User: What is the target, and where does the antibody sit on it?

Expert: It is a DUF2922 domain-containing protein from Desulfitobacteriaceae, possibly just one domain of it. The site centres on a helical stretch including A40 and S43 to S47, the following loop from D48 to M51, and a neighbouring strand carrying L25.

User: Here is the target sequence: MGLSTRKVARLVFTTAGGGTFTITLPDPREDVQVTEIVAAMESLIASDIYMTAVGALTGIKDAKIVDTTINDLFDPAAG

The starting antibody Fv, numbered sequentially along each chain, is: VH: QVQLKQSDAELVKPGASVKISCKASGYISTNSRSHWVKQKPEQGLDWIGYIRLDTGDTKYNEKFKDKVTLTADKSSSTASMHLNSLTSEDSAVYFCKRRSDGGFYWGQGTTLTVSS VL: DILMTQSHKFMSTSVGDRVSITCKASQDFAVIGAWYQQKPGRSPKVLIYSASIRNTGVPDRFTGSGSGTDFTLTISNVQSEDLTDYFCQQVLLGSFTFGVGTKLELK

Structure prediction before any mutation:
């Protein structure tokens, strides 16, 4: 019986062209706070280095921690 | 076509102040930021800060906040960096950088030499 | 502040080789903003942003990869014009910190 878990932060931005752009950060800190995520997203916008196919980053649209848990319930080799 | 033209190289004495300008020609979004970067010959790049031309809002790297003042004149599309109390450690090439709808644009660099 | 470490200031290679330049962030929650190329006497130029997205006009032989704290710029089939300086930059928190750079030289 094995349990595994994996976390990513999914950061979604508005763009000058009207579409969205997503940056995925692996392995966020266990104790990361919303204020830290918002500050990071504002920093990414302010950096002025992201020129996506739909334009520059213009604002924050969404942020999620996506936590995936896999529970391996059965190992046939053991039985 | 966007071009960023920086002011000419400066040779100055320690203790003086200097203004380095960066003027954009061609179309640049007024809400973009003018970023400034320092490069010493044997060292890497240091991000100094930025100013928004439309609002005058600034952000500084903490290590430069007492050395540098950024200003902007949006009517001429010019950002300027003021360096005070110059020492030999301020000798470097200084770049401005802007983003427009068409890409990333850098000025040609301004060499500052502080020599006694 | 997030420190960006490029472990090799100099790397030797030959035309046609494959070379990888590494950059390590001091924090485990970091985003590399860009890889830059700089030729002597010129301003820096963005090659890769968001760790892996090539800037317009950048040849296919430049690829970026990595996540977490470890980031790599790989140049396949090195050309003579690639023998110059490369910098990484982080843009997540604090100042927008650059690595100290890696110079590619002819072996």
């Amino acid at each position: 019986m094995g349990l595994s878990t994996r976390k990513v932060a999914r950061l979604v931005f508005t763009t000058a062209g009207g579409g969205t752009f997503t940056i995925t950060l692996p392995d966020p800190r266990e104790d990361v706070q919303v204020t830290e995520i918002v500050a990071a997203m504002e920093s990414l916008i302010a950096s002025d280095i992201y020129m996506t196919a739909v334009g520059a980053l213009t604002g924050i649209k969404d942020a999620k921690i996506v936590d995936t848990t896999i529970n391996d319930l059965f190992d046939p080799a053991a039985g | 076509q966007v071009q960023l033209k920086q002011s000419d190289a400066e040779l100055v004495k320690p203790g003086a102040s200097v203004k380095i300008s960066c003027k954009a020609s061609g179309y640049i979004s007024t809400n973009s930021r003018s970023h400034w970067v320092k490069q010493k010959p044997e060292q890497g790049l240091d991000w100094i800060g930025y100013i928004r031309l439309d609002t005058g809002d600034t952000k500084y790297n903490e290590k430069f906040k007492d050395k540098v003042t950024l200003t902007a004149d949006k009517s001429s599309s010019t950002a300027s960096m003021h360096l005070n109390s110059l020492t030999s450690e301020d000798s470097a090439v200084y770049f401005c950088k802007r983003r427009s709808d068409g890409g990333f644009y850098w000025g040609q660099g301004t060499t500052l030499t502080v020599s006694s | 502040d997030i420190l960006m470490t490029q472990s090799h200031k100099f790397m030797s290679t030959s035309v046609g080789d494959r070379v990888s330049i590494t950059c390590k962030a001091s924090q485990d929650f970091a985003v590399i903003g860009a890889w830059y190329q700089q030729k002597p006497g010129r301003s820096p130029k963005v090659l890769i942003y968001s760790a892996s997205i090539r800037n317009t006009g950048v040849p296919d032989r430049f690829t970026g990869s990595g996540s977490g704290t470890d980031f790599t710029l790989t140049i396949s089939n090195v050309q003579s014009e690639d023998l110059t300086d490369y910098f990484c930059q982080q843009v997540l928190l604090g100042s927008f910190t650059f690595g100290v750079g890696t110079k590619l030289e002819l072996k």

Expert: All structures and binding effects here are computed, not measured. Each round is compared with the template, the best design so far.

User: What comes of heavy-chain F104->I with light-chain V31->I?

Expert: The pair is predicted to bind better and becomes the template. In CDR-H3, F104 lies against target D48 through M51, whereas isoleucine touches only the hydrophobic I49 and M51. Light-chain I31 keeps target L25 but lets go of L44, and heavy-chain K97 gains a hydrogen bond to the target's S47 backbone. Neither substitution can be credited alone.

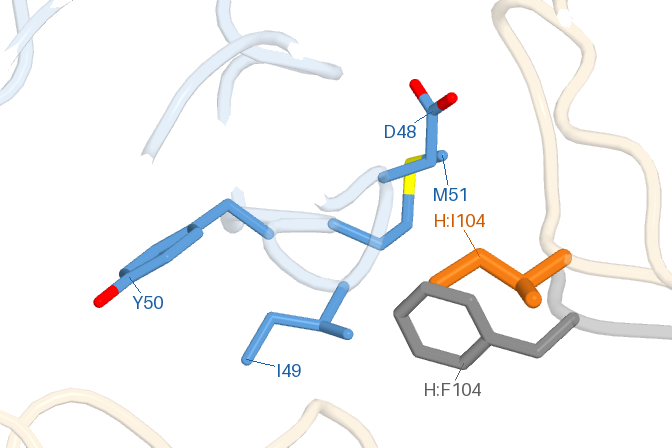
Heavy-chain F104->I beside target D48 to M51, with the old side chain gray, the new one orange and target residues blue. Here and below, any dashes link polar atoms that lie close in one sampled model; the description keeps to bonds found in a majority of the models.

User: And light-chain Y49->R?

Expert: This is expected to be a weaker binder. The framework tyrosine rests against target I49 and Y50, while arginine only grazes I49 and M51. The heavy-chain K97 bond to target S47 also goes. A flexible, charged side chain probably suits this nonpolar patch less than a ring does.

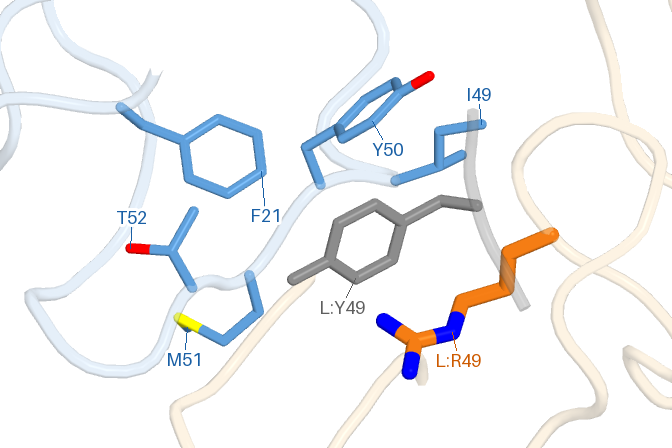
Light-chain Y49->R near target I49, Y50 and M51.

User: What about heavy-chain K97->S with R99->D?

Expert: Predicted binding is far worse. In the template, K97 hydrogen-bonds to the backbone of target S47 and D48, and R99 forms a salt bridge with D48 while touching M51 and A56. The variant has no reliable placement on the target. Removing positive charge and putting an acid near D48 is a plausible cause.

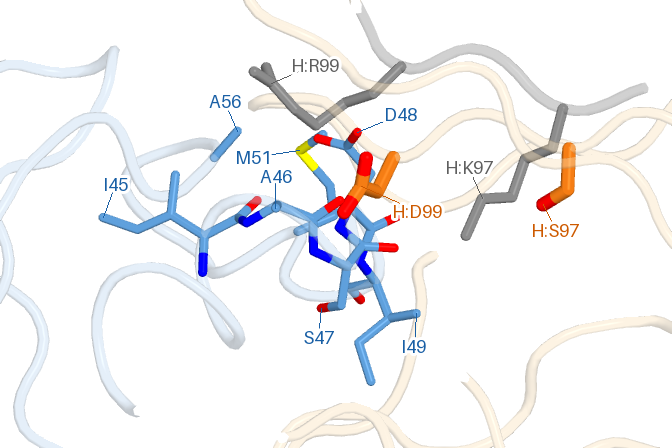
Heavy-chain K97->S and R99->D around target S47, D48 and M51, with the variant laid onto the template's pose.

User: Next come heavy-chain D101->W and G103->A, with light-chain L93->P.

Expert: Together they are predicted to bind worse. W101 extends from target A16 to V54 and G55, A103 skims M51 as glycine does, and P93 settles against A39, A40 and S43, where leucine only brushes S43. Light-chain S50 loses its hydrogen bond to target Y50, but the mostly broader contacts leave the decline unexplained.

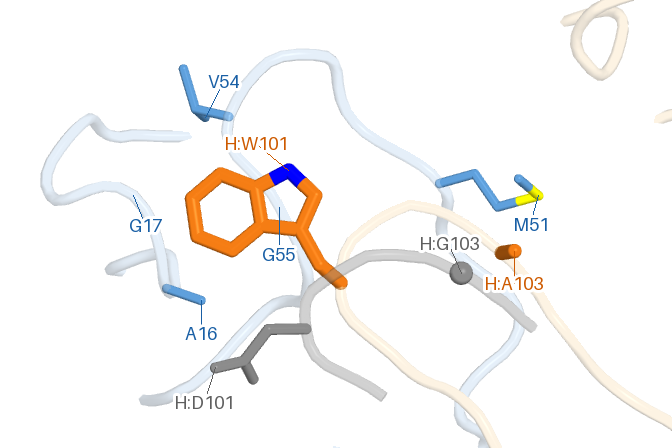
Heavy-chain D101->W and G103->A near target A16, M51, V54 and G55.

User: How do heavy-chain H35->Y and light-chain I31->L fare?

Expert: This variant is expected to be a much weaker binder. In CDR-H1, tyrosine keeps histidine's hydrogen bonds to target D48 and the A46 backbone, and adds one to the S47 backbone. However, L31 slips off target L25, and heavy-chain R33 and light-chain L92 lose bonds to target I45 and S43 respectively. The larger ring may displace its neighbours.

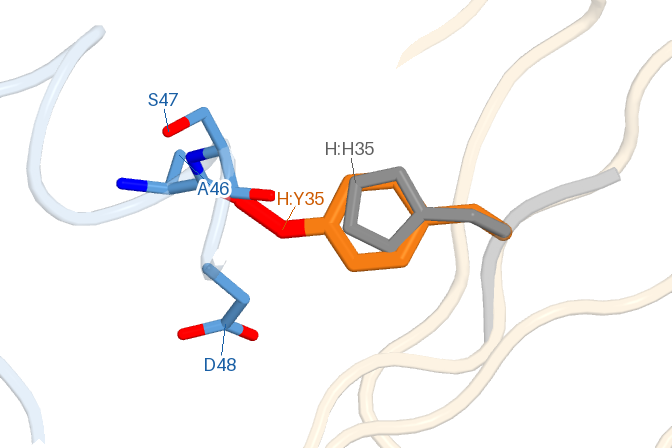
Heavy-chain H35->Y beside target A46, S47 and D48.

User: What does light-chain F96->L do?

Expert: It is predicted to bind far worse. This CDR-L3 phenylalanine covers target A46 and S47, while leucine reaches only S47. Contacts shift elsewhere too, with heavy-chain R33 and light-chain S50 losing hydrogen bonds to target I45 and Y50 respectively. The broad ring may help seat the helix.

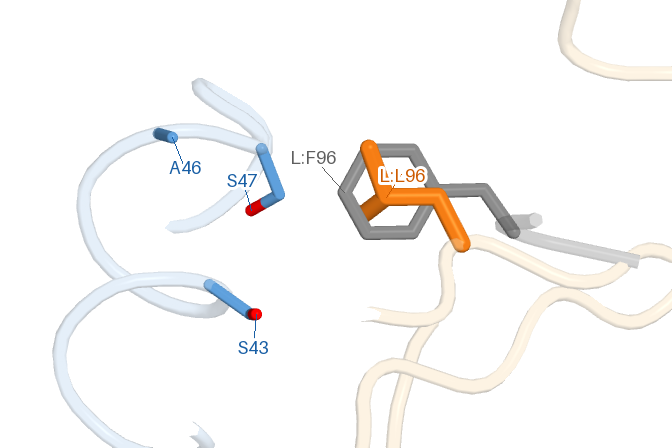
Light-chain F96->L against target S43, A46 and S47.

User: And heavy-chain R33->V?

Expert: The prediction is a much weaker binder. Arginine hydrogen-bonds to the backbone of target I45 and A46 and forms a salt bridge with D48. Valine touches D48 and bonds to it through its own backbone, but offers no charge, and heavy-chain H35 loses hold of D48 as well. Arginine's reach and charge both seem useful here.

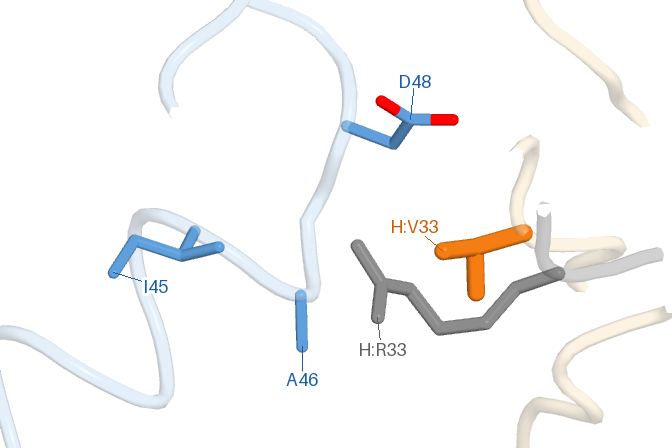
Heavy-chain R33->V near target I45, A46 and D48.

User: What happens with light-chain Y49->H?

Expert: Predicted binding is about the same, so the template stays. Histidine trades target I49 and Y50 for M51, while light-chain A34 and I31 pick up I49 and Y50 respectively. That compensation may explain why this smaller ring is tolerated where arginine is not.

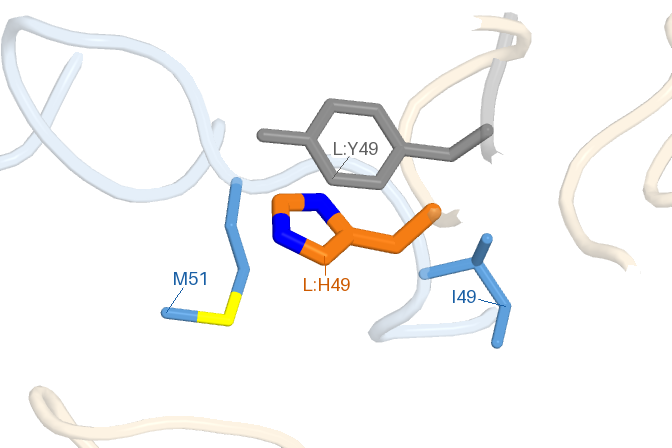
Light-chain Y49->H near target I49 and M51, with the template laid onto the new pose.

User: How about heavy-chain R33->N with light-chain L92->N?

Expert: The combination is predicted to bind worse. N33 hydrogen-bonds to target D48 and the A46 backbone, but lacks arginine's salt bridge and its bond to I45. N92 gives up leucine's packing on target A40 and the backbone bond to S43. Either loss could contribute.

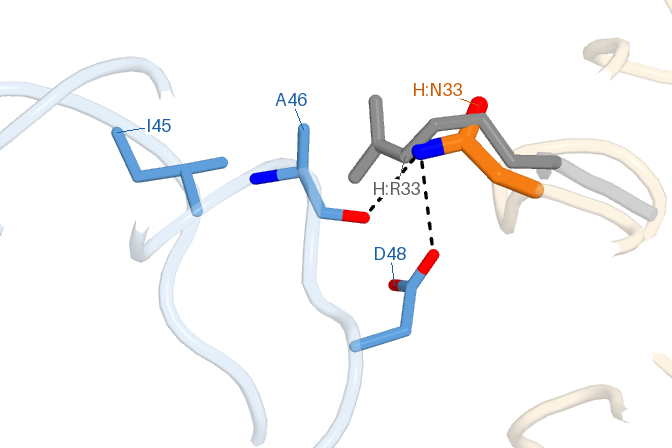
Heavy-chain R33->N beside target I45, A46 and D48.

User: And light-chain I31->L with I53->L?

Expert: Binding is expected to stay about level, and neither is kept. L31 has no stable contact in place of isoleucine's with target L25, and L53 in CDR-L2 loosens its contact with target F21. These contacts appear to contribute little.

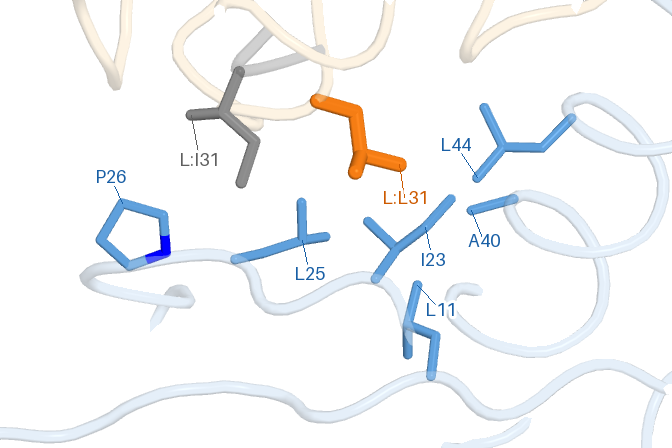
Light-chain I31->L near target I23, L25 and P26.

User: What about light-chain I31->L alone?

Expert: It is predicted to bind about as well as the template. Leucine merely brushes target L25 and P26, where isoleucine rests on L25. Since this is tolerated, the earlier large decline with heavy-chain H35->Y probably comes from the tyrosine.

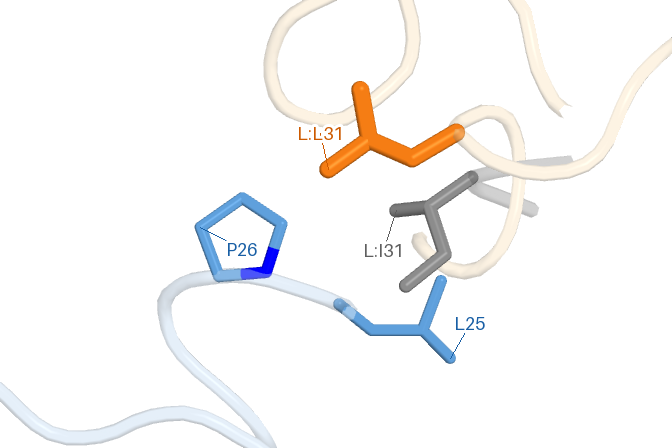
Light-chain I31->L beside target L25 and P26.

User: Now heavy-chain K97->E, with light-chain N55->K and G94->K?

Expert: These are expected to give a far weaker binder. No dependable pose emerges, so the new contacts are unknown. In the template, N55 and G94 only skim target M51 and S43 respectively, while K97 bonds to the S47 and D48 backbone. An acid near D48 is again suspect, though the new lysines may share the blame.

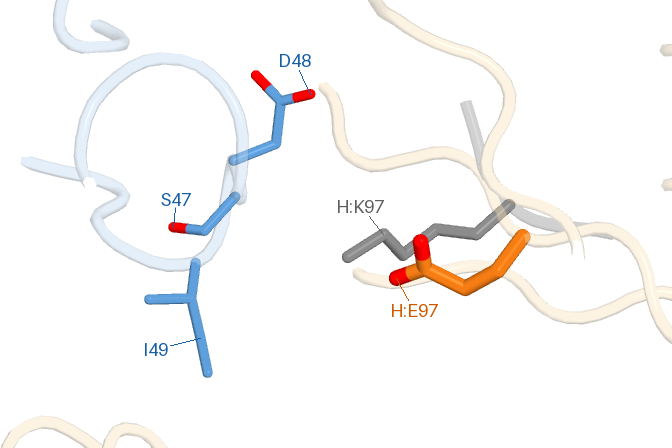
Heavy-chain K97->E near target S47, D48 and I49.

User: And light-chain I53->L by itself?

Expert: Little changes in predicted binding, and the template stands. Both side chains lie against target F21, which seems to accept either hydrophobic shape.

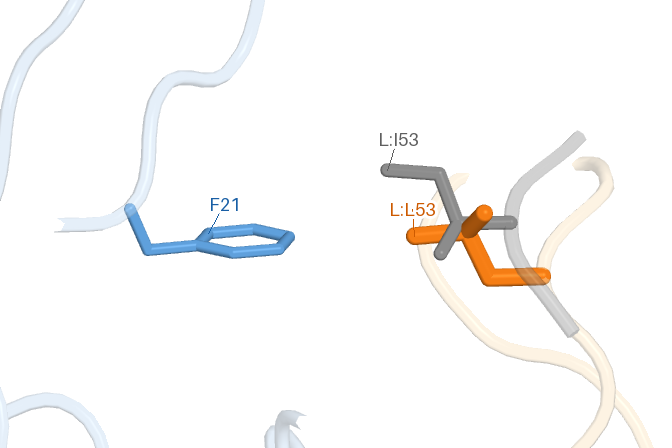
Light-chain I53->L beside target F21.

User: What does light-chain I32->F give?

Expert: It is expected to be a stronger binder and becomes the template. In CDR-L1, phenylalanine keeps isoleucine's contacts with target L25 and L44 and also reaches I23. The larger ring probably fills the hydrophobic space between strand and helix more completely, and here the gain belongs to a single substitution.

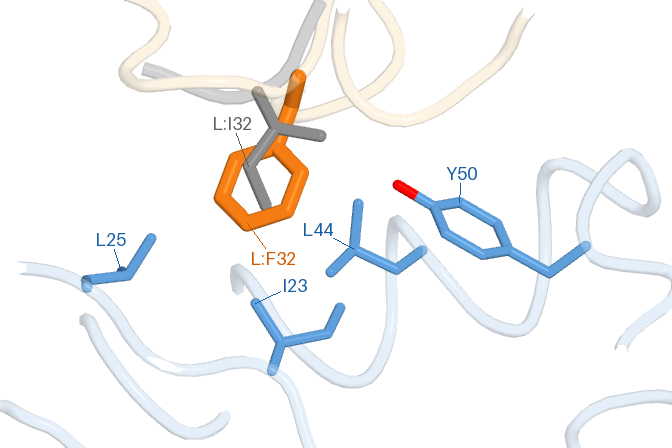
Light-chain I32->F among target I23, L25, L44 and Y50.

User: How about heavy-chain G102->N with light-chain N55->F and G94->I?

Expert: The set is predicted to bind better, and all three carry forward. F55 lies against target M51, which asparagine scarcely reaches, and light-chain S50 gains packing on target Y50. N102 and I94 remain at the fringe of M51 and S43 respectively, like the glycines. Aromatic packing on methionine is a reasonable explanation, but no variant isolates it.

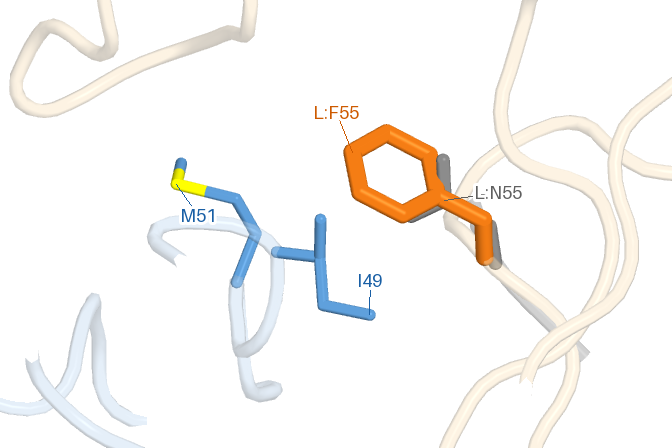
Light-chain N55->F near target I49 and M51.

User: And heavy-chain R33->F with light-chain F96->K?

Expert: This is expected to be a weaker binder. F33 lies across target I45, A46 and D48 without arginine's salt bridge, and heavy-chain H35 loses its bond to D48. K96 hydrogen-bonds to target S43 but abandons the ring's contact with A46. The decline is smaller than with R33->V or F96->L, so the replacements may partly compensate.

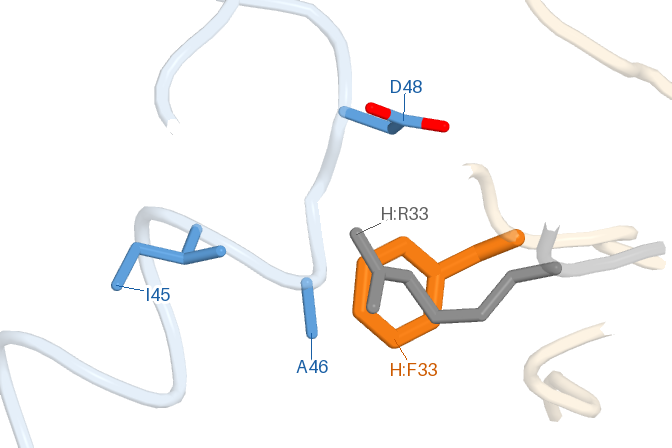
Heavy-chain R33->F against target I45, A46 and D48.

User: Which design is best overall?

Expert: The current template, with heavy-chain G102->N and F104->I and light-chain V31->I, I32->F, N55->F and G94->I. It is predicted to bind far better than the start, with a confidently modelled interface.

Its sequence is: VH: QVQLKQSDAELVKPGASVKISCKASGYISTNSRSHWVKQKPEQGLDWIGYIRLDTGDTKYNEKFKDKVTLTADKSSSTASMHLNSLTSEDSAVYFCKRRSDNGIYWGQGTTLTVSS VL: DILMTQSHKFMSTSVGDRVSITCKASQDFAIFGAWYQQKPGRSPKVLIYSASIRFTGVPDRFTGSGSGTDFTLTISNVQSEDLTDYFCQQVLLISFTFGVGTKLELK

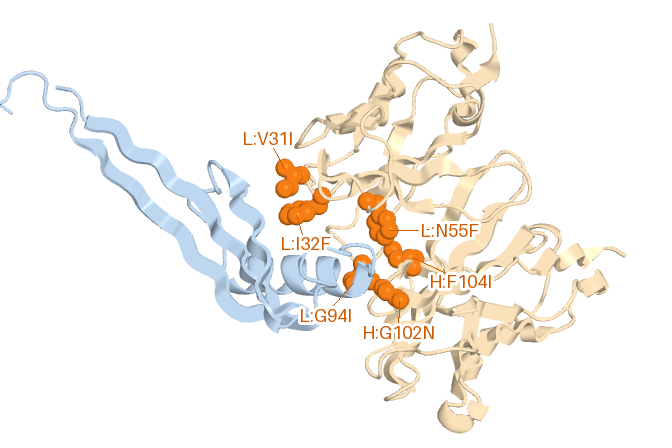
The whole final complex, with the target pale blue, the binder pale orange and side chains that differ from the start as orange spheres.

User: So what does this target want from a binder?

Expert: The predictions favor positive charge and hydrogen-bond donors around target D48 and the helix end before it. Heavy-chain R33 and R99 supply salt bridges, H35 bonds to D48 and the A46 backbone, and K97 bonds to the S47 backbone.

Around that polar centre, they favor hydrophobic packing: light-chain F32 on target I23, L25 and L44, light-chain F96 and L92 along the helix, and a ring at light-chain 49 beside the loop. Heavy-chain I104 and light-chain F55 cover target M51, though each arrives with other substitutions. Light-chain 31 and 53 accept isoleucine or leucine.

The predictions argue against acids at heavy-chain 97 or 99, replacing heavy-chain R33, tyrosine at heavy-chain 35, leucine at light-chain 96 and arginine at light-chain 49. Extra contacts alone do not ensure better predicted binding, especially when those around target D48 are disturbed.